# A nanobody against the loop and helix of an HPP family protein

The surface covered by this nanobody was a small, largely hydrophobic patch on an HPP family protein from Shewanella. It comprised a loop with exposed backbone, one face of the helix that follows, and a little of a nearby strand.

Target sequence: MPDHTIQIHEIMTPDPICLHKDATVHDAHALMKQVKHLPIIDDDGRLVGVLSHKKIVSTVIHLLNSYGPGVLQRKEKFIHVHEVMESPITRNPYDPASEVIEYFLQNRLSCMPVVDDDMQVKGIVSASDFLTLCHELMLHITPKVDP

Starting nanobody: QVQLVESGGGSVQAGGSLRLSCAASGNVSSLNTMGWFRQAPGKEREGVAALDLGTGKTYYADSVKGRFTVSLDNAKNTVYLQMNSLKPEDTALYYCAAKPKGIVAPPLAPQAYLYWGQGTQVTVSA

The predicted pose of the binder on its target:
């Protein structure tokens, strides 16, 4: 048995796709097919916000209701992600995984950016990362019956 | 808004060379990076080479370093992939792709690329 606490950097998705704060809602909408949460960064690579799938969808619906579908893509290109992003709740790469999963269970968050002391994005940790960890742990705790 | 058209694929014997071209049209000023990806049957799409349109910096997969060269003709908005010393394992469908400004990701990560060409087949026989 390893004698260490599992740390977030061991399970997180490293080097996530990020958007610069001056990128557009159009860019975010297009990436939504690939990723569910987007860290928003400034010119120095520092995390300044997050943009969730839910927030992108609500923004797109708002634009559709205001302008109709014929001009939607054009309007999305004039709205910067910093205008709609949410304040980030973050973790450090060396935080214990147990503290992070407890936070997910106690709150309605399913994803958090992982940043260093300079707010540089190192990864993203999600509920699915914990499902993957749980699966690996269950395979090692429940011995298979040999034929 | 951005359209990519590949050309230059074909069949060649091992050790041969091919040059792929990718012409970009539409709002090309919105792009940060253009890259080349490939997919062999039954395999996942993988990054081959990429070029940062602002800095000119190039990136290559380890499997093609020293053999492939990506370059840009700004006047024609065309990116080239010069493939030398081709091997049978280079056989794949090759795609041109482009990544908009504002998306920050590893240069050979296909998930960050929003615009894709139709693909051009490269076949390298032993």
């Amino acid at each position: 048995m390893p004698d260490h606490t599992i740390q977030i950097h061991e399970i997180m998705t490293p080097d996530p796709i990020c958007l610069h704060k001056d990128a557009t809602v159009h860019d975010a909408h297009a990436l939504m097919k690939q990723v569910k949460h987007l860290p928003i960064i400034d010119d120095d690579g520092r995390l300044v916000g997050v943009l969730s799938h839910k927030k992108i969808v609500s923004t797109v619906i708002h634009l559709l209701n205001s302008y109709g579908p014929g001009v939607l893509q054009r309007k999305e290109k004039f709205i910067h992600v910093h205008e709609v992003m949410e304040s980030p709740i973050t973790r450090n790469p060396y935080d214990p995984a147990s503290e992070v999963i407890e936070y997910f269970l106690q709150n309605r968050l399913s994803c958090m950016p992982v940043v260093d002391d300079d707010m540089q994005v190192k990864g993203i940790v999600s509920a699915s990362d914990f499902l993957t960890l749980c699966h690996e742990l269950m395979l090692h705790i429940t011995p298979k019956v040999d034929p | 808004q951005v359209q990519l058209v590949e050309s230059g694929g074909g069949s060649v014997q091992a050790g041969g060379s091919l040059r792929l071209s990718c012409a970009a049209s539409g709002n090309v000023s919105s792009l940060n990076t253009m890259g080349w990806f490939r997919q062999a049957p039954g395999k996942e799409r993988e990054g081959v080479a990429a070029l940062d349109l602002g800095t000119g910096k190039t990136y290559y997969a380890d499997s093609v370093k020293g053999r492939f060269t990506v370059s840009l003709d700004n006047a024609k908005n065309t990116v080239y992939l010069q493939m030398n010393s081709l091997k049978p394992e280079d056989t794949a469908l090759y795609y041109c792709a482009a990544k908009p400004k504002g998306i920050v990701a590893p240069p050979l990560a296909p998930q960050a690329y929003l615009y894709w060409g139709q693909g051009t087949q490269v076949t390298v026989s032993a």

Every structure and binding effect described here was computed, and none was measured. Residues are numbered sequentially along each chain, without an antibody numbering scheme.

The starting binder relied on its third variable loop, CDR3. There, G102 and V104 formed backbone-to-backbone hydrogen bonds with the target's H20 and C18, respectively, and V104 also rested on target I41. Binder I103 lay against target L19 and L31, while binder A105 and A112 met target I17. Along the helix, binder Q111 touched Q34, and binder L114 covered A30 and L31. Outside CDR3, framework residue Q1 made a hydrogen bond to target K77.

A script chose the substitutions, and each variant was built on the running best and compared with it.

## Along the target loop

The first variant combined G102Q and A112P in CDR3 and was predicted to bind worse than the start. G102 had bonded to the backbone of target H20 and A112 had touched target I17, but the variant could not be placed reliably, so its contacts were unknown. Glutamine adds a long polar side chain and proline restricts the backbone. Either might have disturbed CDR3.

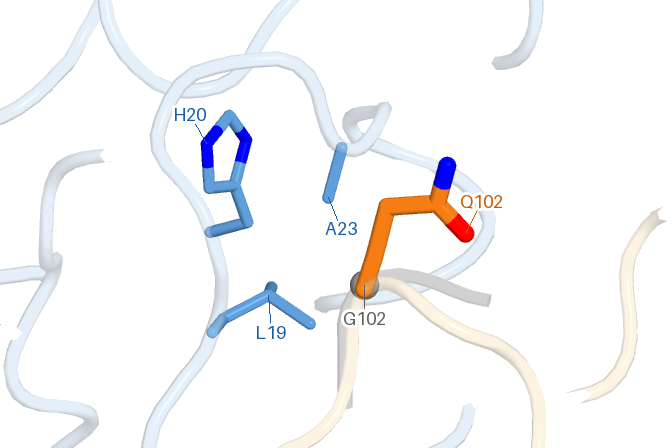
G102Q beside target L19, H20 and A23, with the old side chain in gray, the new one in orange and the target's residues in blue. Dashes in these pictures mark polar contacts in a single prediction; the discussion ignores those that don't recur across predictions.

With A109N, also in CDR3, predicted affinity increased. The alanine had no lasting contact with the target, and the asparagine only grazed target I17. So faint a contact hardly explained the gain, though an effect on the shape of CDR3 was possible. This variant became the running best.

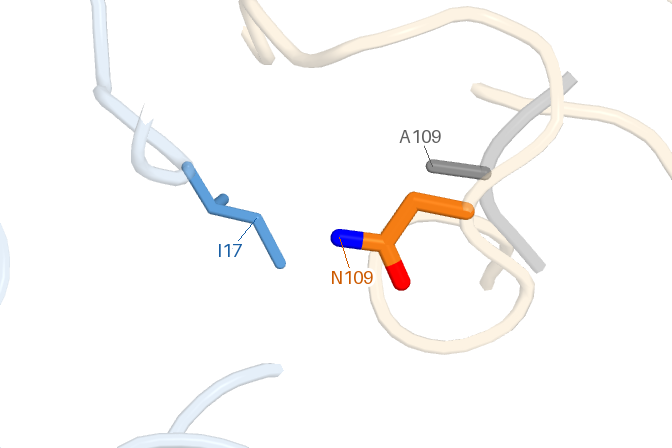
A109N shown with target I17.

## The face of the helix

L114F, near the end of CDR3, scored below the running best. Leucine had rested on target A30 and L31, and phenylalanine kept those contacts while also reaching D27. Touching more of the helix was therefore no guarantee of a better fit. A flat, rigid ring may have matched this surface less well than leucine's branched tip.

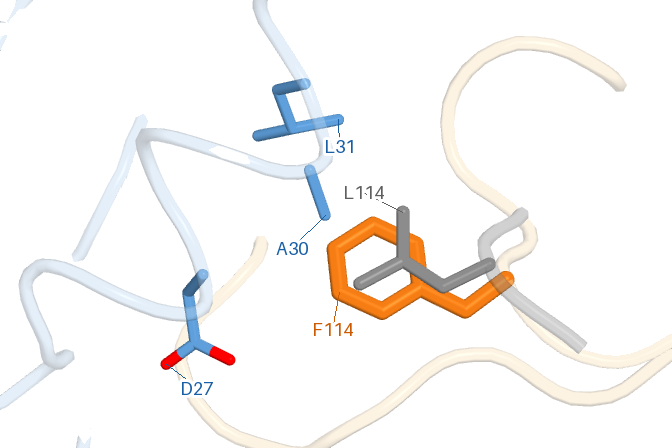
L114F beside target D27, A30 and L31.

Pairing G54A in CDR2 with Q111E in CDR3 left predicted binding about the same, and neither was kept. Binder position 54 made no persistent contact in either form. In the running best, Q111 both leaned on target Q34 and hydrogen-bonded to its backbone. Glutamate, which lacks glutamine's amide donor, kept the packing but lost the bond, suggesting that the bond contributed little.

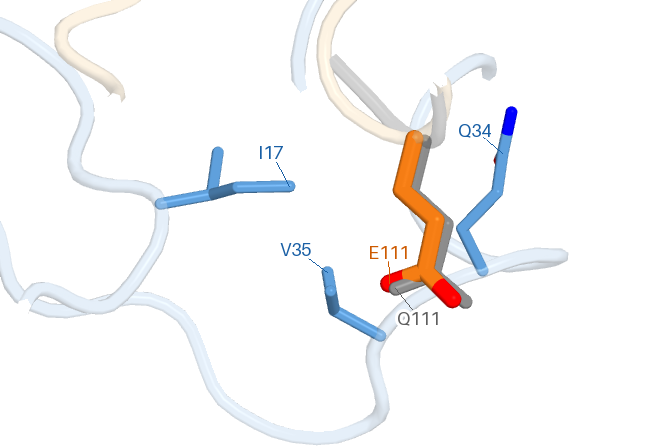
Q111E with target I17, Q34 and V35.

## Between loop and helix

The CDR3 substitutions I103G and A105G together made the modelled interaction far weaker. I103 had bridged target L19 and L31, and A105 had sat on target I17. With both side chains gone, no dependable binding arrangement emerged. Glycine removes hydrophobic surface and loosens the backbone, both plausible costs here, although the share of each substitution was unknown.

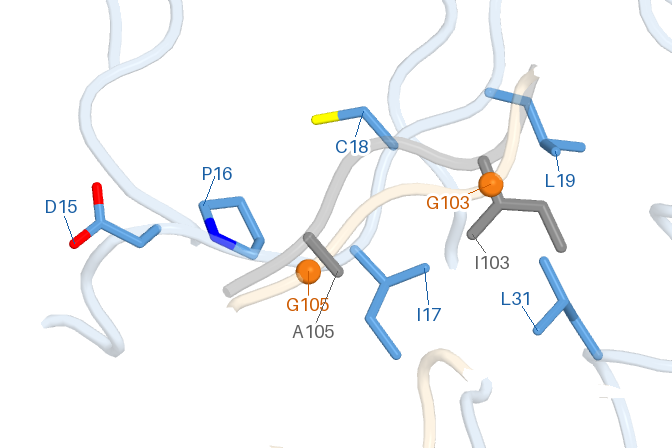
I103G and A105G, laid onto the earlier design's pose, with target D15, P16, I17, C18, L19 and L31.

Q111T with A112V, farther along CDR3, was predicted to impair binding severely. The original residues had engaged target Q34 and I17, respectively, whereas the variant's position on the target was uncertain. Threonine and valine both branch right beside the backbone, so one or both may have crowded the interface or bent this stretch of CDR3.

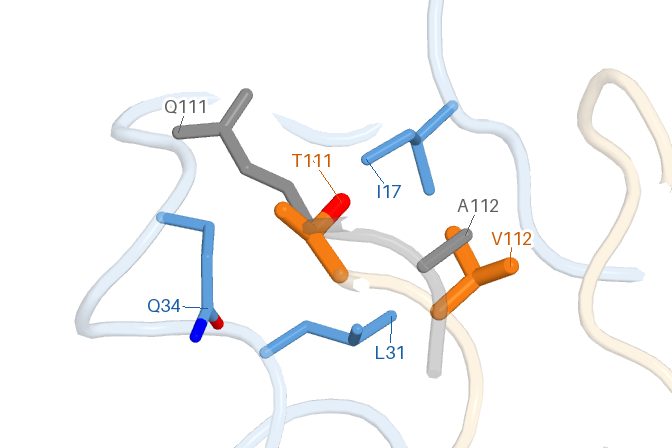
Q111T and A112V near target I17, L31 and Q34.

A variant carrying I103L and L114V scored far below the running best. Binder I103 and L114 had converged on target L31, with the former also touching L19 and the latter A30. The replacements gave no trustworthy model of the complex. Both were still hydrophobic, which suggested that shape or reach mattered at one or both positions.

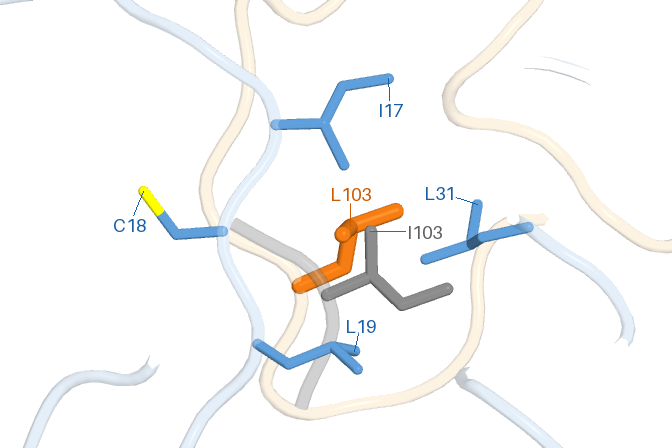
I103L from the variant with L114V, laid onto the earlier design's pose, beside target I17, C18, L19 and L31.

When I103L was paired with N109S instead, predicted affinity decreased sharply. I103 had lain across target L19 and L31, while N109 had only brushed I17, and again the new contacts could not be established. The shared I103L was the natural suspect, since moving a methyl branch can spoil a close fit. It was never tried alone, however, and N109S also removed an asparagine that had helped earlier.

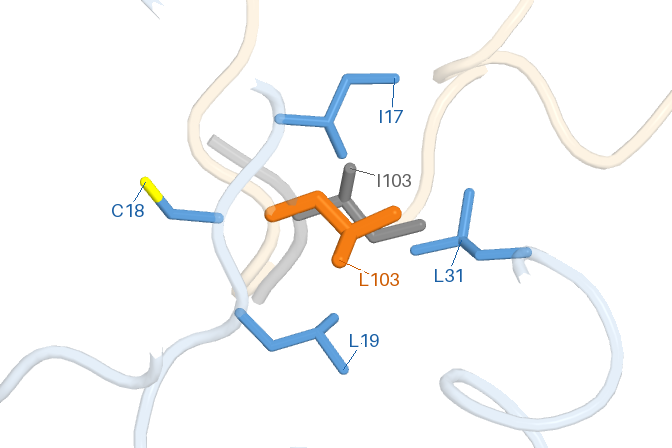
I103L from the variant with N109S, laid onto the earlier design's pose, beside target I17, C18, L19 and L31.

L114A by itself was predicted to bind far worse. Leucine had covered target A30 and L31, and cutting it back to a methyl group left the binder without a convincing placement. This single substitution showed how much position 114 mattered, probably because alanine was too short to bury that part of the helix. The running best still carried only A109N.

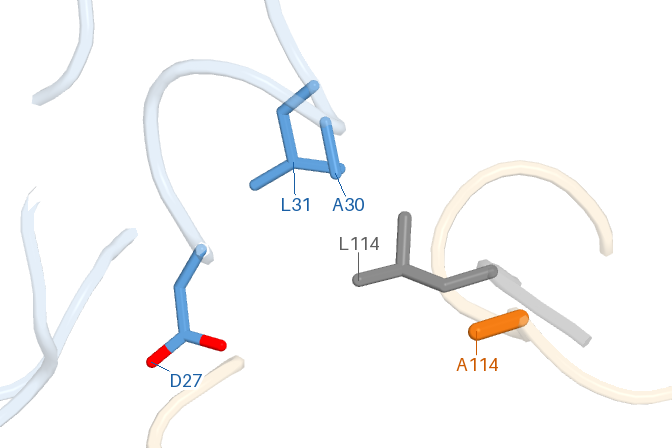
L114A with target D27, A30 and L31.

## The loop, the strand and their neighbors

V104I and Q111K, both in CDR3, were together predicted to improve binding. Like valine, I104 bonded to the backbone of target C18 and touched I41, but it also lay against C18, L19 and H20. K111 stayed on target Q34 without glutamine's hydrogen bond. The broader packing was not necessarily the cause, since the lysine also brought a positive charge to an acidic target and neither substitution was made alone. Both were carried forward.

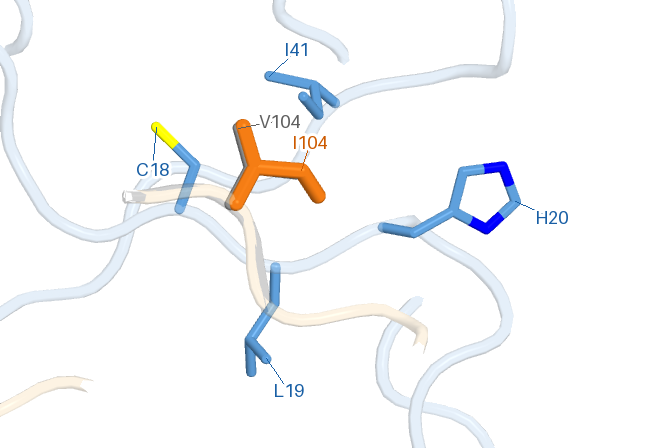
V104I among target C18, L19, H20 and I41.

I103Y caused a large decrease in predicted affinity. Isoleucine had fitted between target L19 and L31, while the tyrosine variant could not be positioned with confidence. A bulky ring with a polar hydroxyl was probably a poor match for that space. Together with the glycine and leucine variants, this pointed to a preference for isoleucine's particular shape.

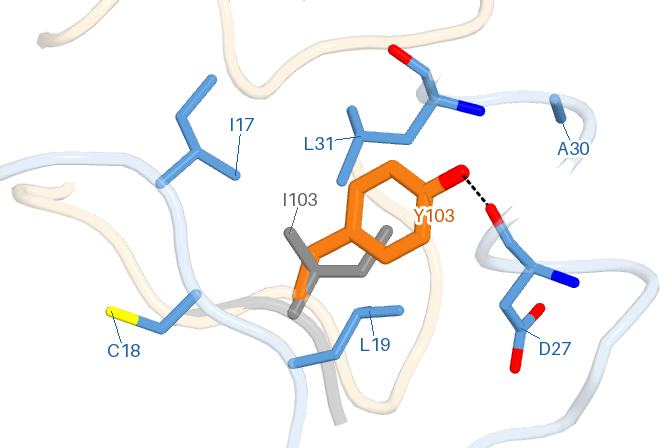
I103Y with target I17, C18, L19, D27, A30 and L31.

At the neighboring position, I104D scored about level with the running best, so isoleucine stayed. Aspartate preserved the backbone bond to target C18 and the contact with I41, but gave up the packing against C18, L19 and H20. That a small, charged residue did as well suggested that the backbone mattered more here than the side chain. It also cast doubt on extra packing as the reason for the earlier gain.

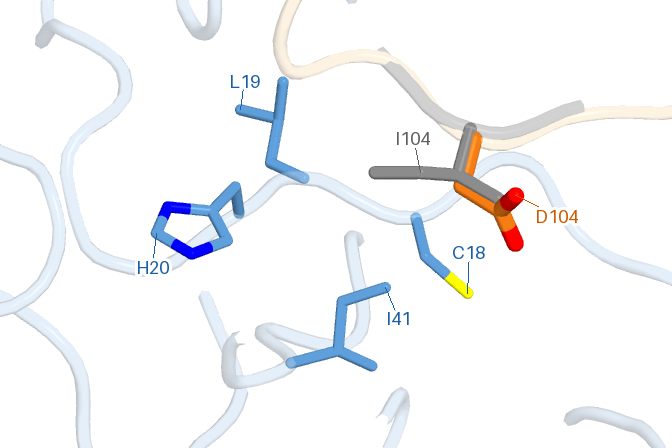
I104D beside target C18, L19, H20 and I41.

The modelled interaction got weaker with I104M and L114I. Methionine retained the same contacts as aspartate had, bonding to target C18 and touching I41. Binder L114 lay against target D27, A30 and L31 in this running best, and isoleucine met the same residues. Given the tolerance at position 104, altered branching at 114 seemed the likelier cause, though the contacts did not settle it.

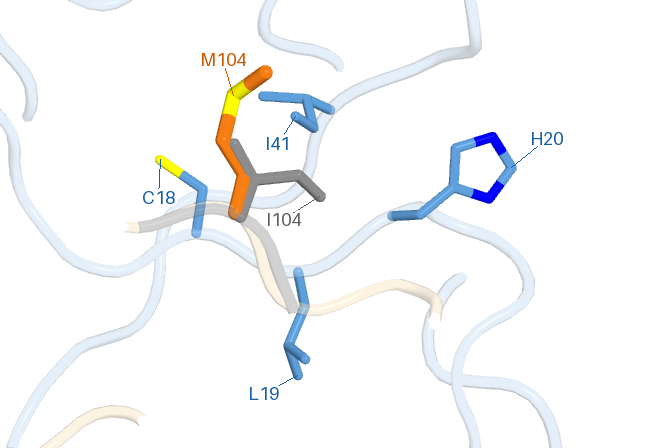
I104M beside target C18, L19, H20 and I41.

## The outer CDRs and the approach to the helix

G54D in CDR2 made no appreciable difference to predicted affinity and was not retained. Neither glycine nor aspartate held a contact with the target, so the added charge presumably had little to act on.

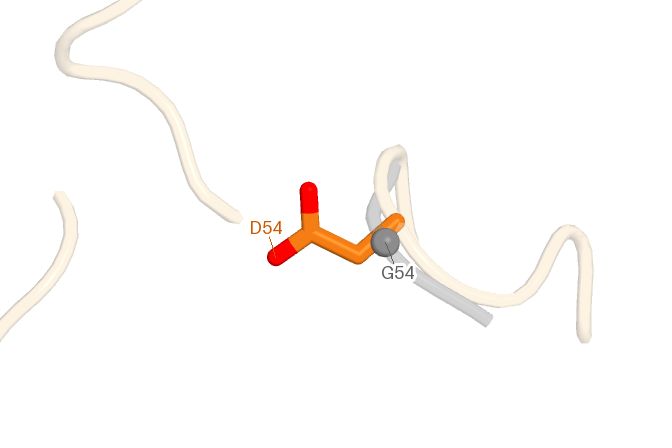
G54D, with no target residue close enough to be drawn.

Combining N32D in CDR1 with G102V in CDR3 made the modelled interaction stronger. Binder position 32 had no stable target contact before or after. V102 kept the backbone bond to target H20 and added packing against L19, A23 and D27, while binder I103 lost its contact with L19. Valine plausibly filled space that glycine had left empty where the target loop meets the helix, although a contribution from N32D could not be excluded. Both substitutions joined the running best.

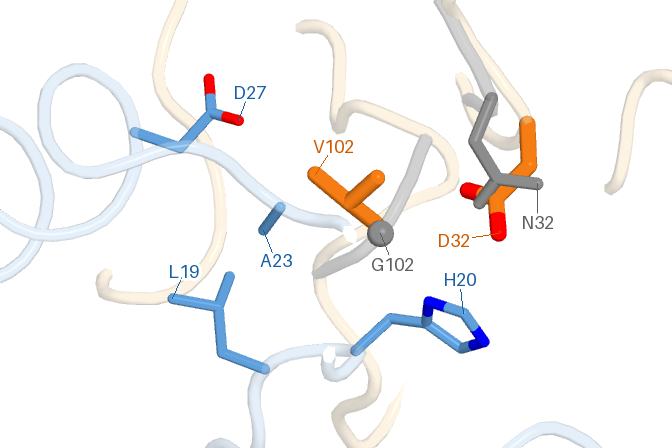
G102V and N32D, with target L19, H20, A23 and D27.

V102Y with L114A scored far below this new running best. Tyrosine maintained valine's backbone bond to target H20 and its contacts with L19, A23 and D27. Alanine at 114, by contrast, lost hold of target A30 and L31. Because L114A alone had already been very damaging, it could account for the drop, leaving the effect of tyrosine unresolved.

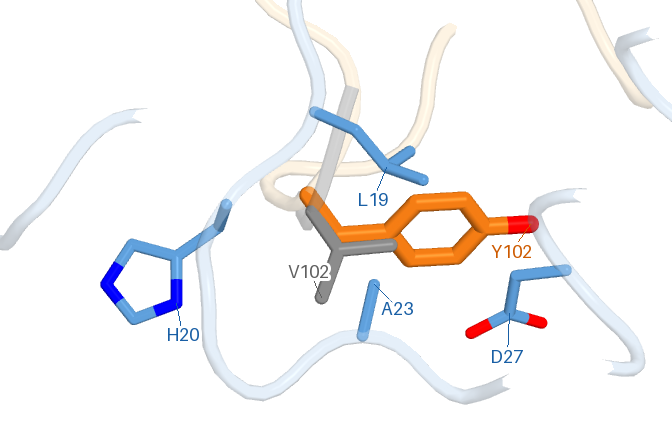
V102Y beside target L19, H20, A23 and D27.

T33V in CDR1 and G54D in CDR2 left predicted binding essentially unchanged. Neither position engaged the target consistently, with either the old or the new side chain, and the running best stayed as it was.

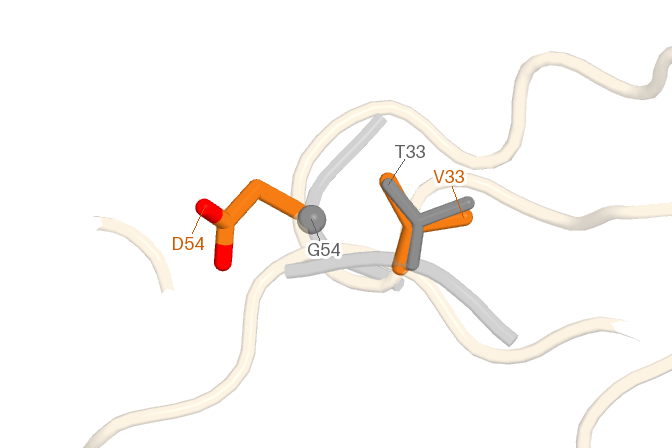
T33V and G54D, with no target residue near enough to be drawn.

## The whole interface

The best design overall carried N32D, G102V, V104I, A109N and Q111K. It was predicted to bind far better than the start, and its interface was modelled with confidence.

Final nanobody: QVQLVESGGGSVQAGGSLRLSCAASGNVSSLDTMGWFRQAPGKEREGVAALDLGTGKTYYADSVKGRFTVSLDNAKNTVYLQMNSLKPEDTALYYCAAKPKVIIAPPLNPKAYLYWGQGTQVTVSA

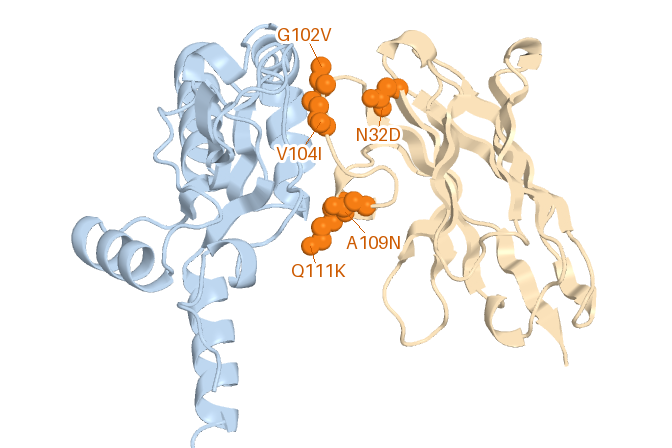
The whole final complex, with the target in pale blue, the binder in pale orange and the side chains that differ from the start as orange spheres.

Against this target, the predictions favored a CDR3 that paired its backbone with the target loop and set well-shaped aliphatic side chains against the helix. The clearest preferences were binder I103 on target L31 and binder L114 on A30 and L31. Every variant that changed either scored lower, even when the replacement was chemically similar. Binder positions 102 and 104 supplied the backbone bonds to target H20 and C18. Valine at 102, introduced alongside N32D, added compact hydrophobic packing, whereas 104 accepted isoleucine and aspartate about equally.

Around this core, the favored design kept small alanines at binder positions 105 and 112 against target I17, with binder P106 on target D15. Asparagine was preferred to alanine at 109, and position 111 could rest on target Q34 as glutamine, glutamate or lysine. Substitutions at binder positions 33 and 54 offered no evident gain. The predictions argued most strongly against shrinking 114 or putting tyrosine at 103, and also against phenylalanine at 114. With less certainty, because the substitutions came in pairs, they disfavored glycines at 103 and 105, altered branching at 103 or 114, glutamine at 102, threonine at 111, and proline or valine at 112.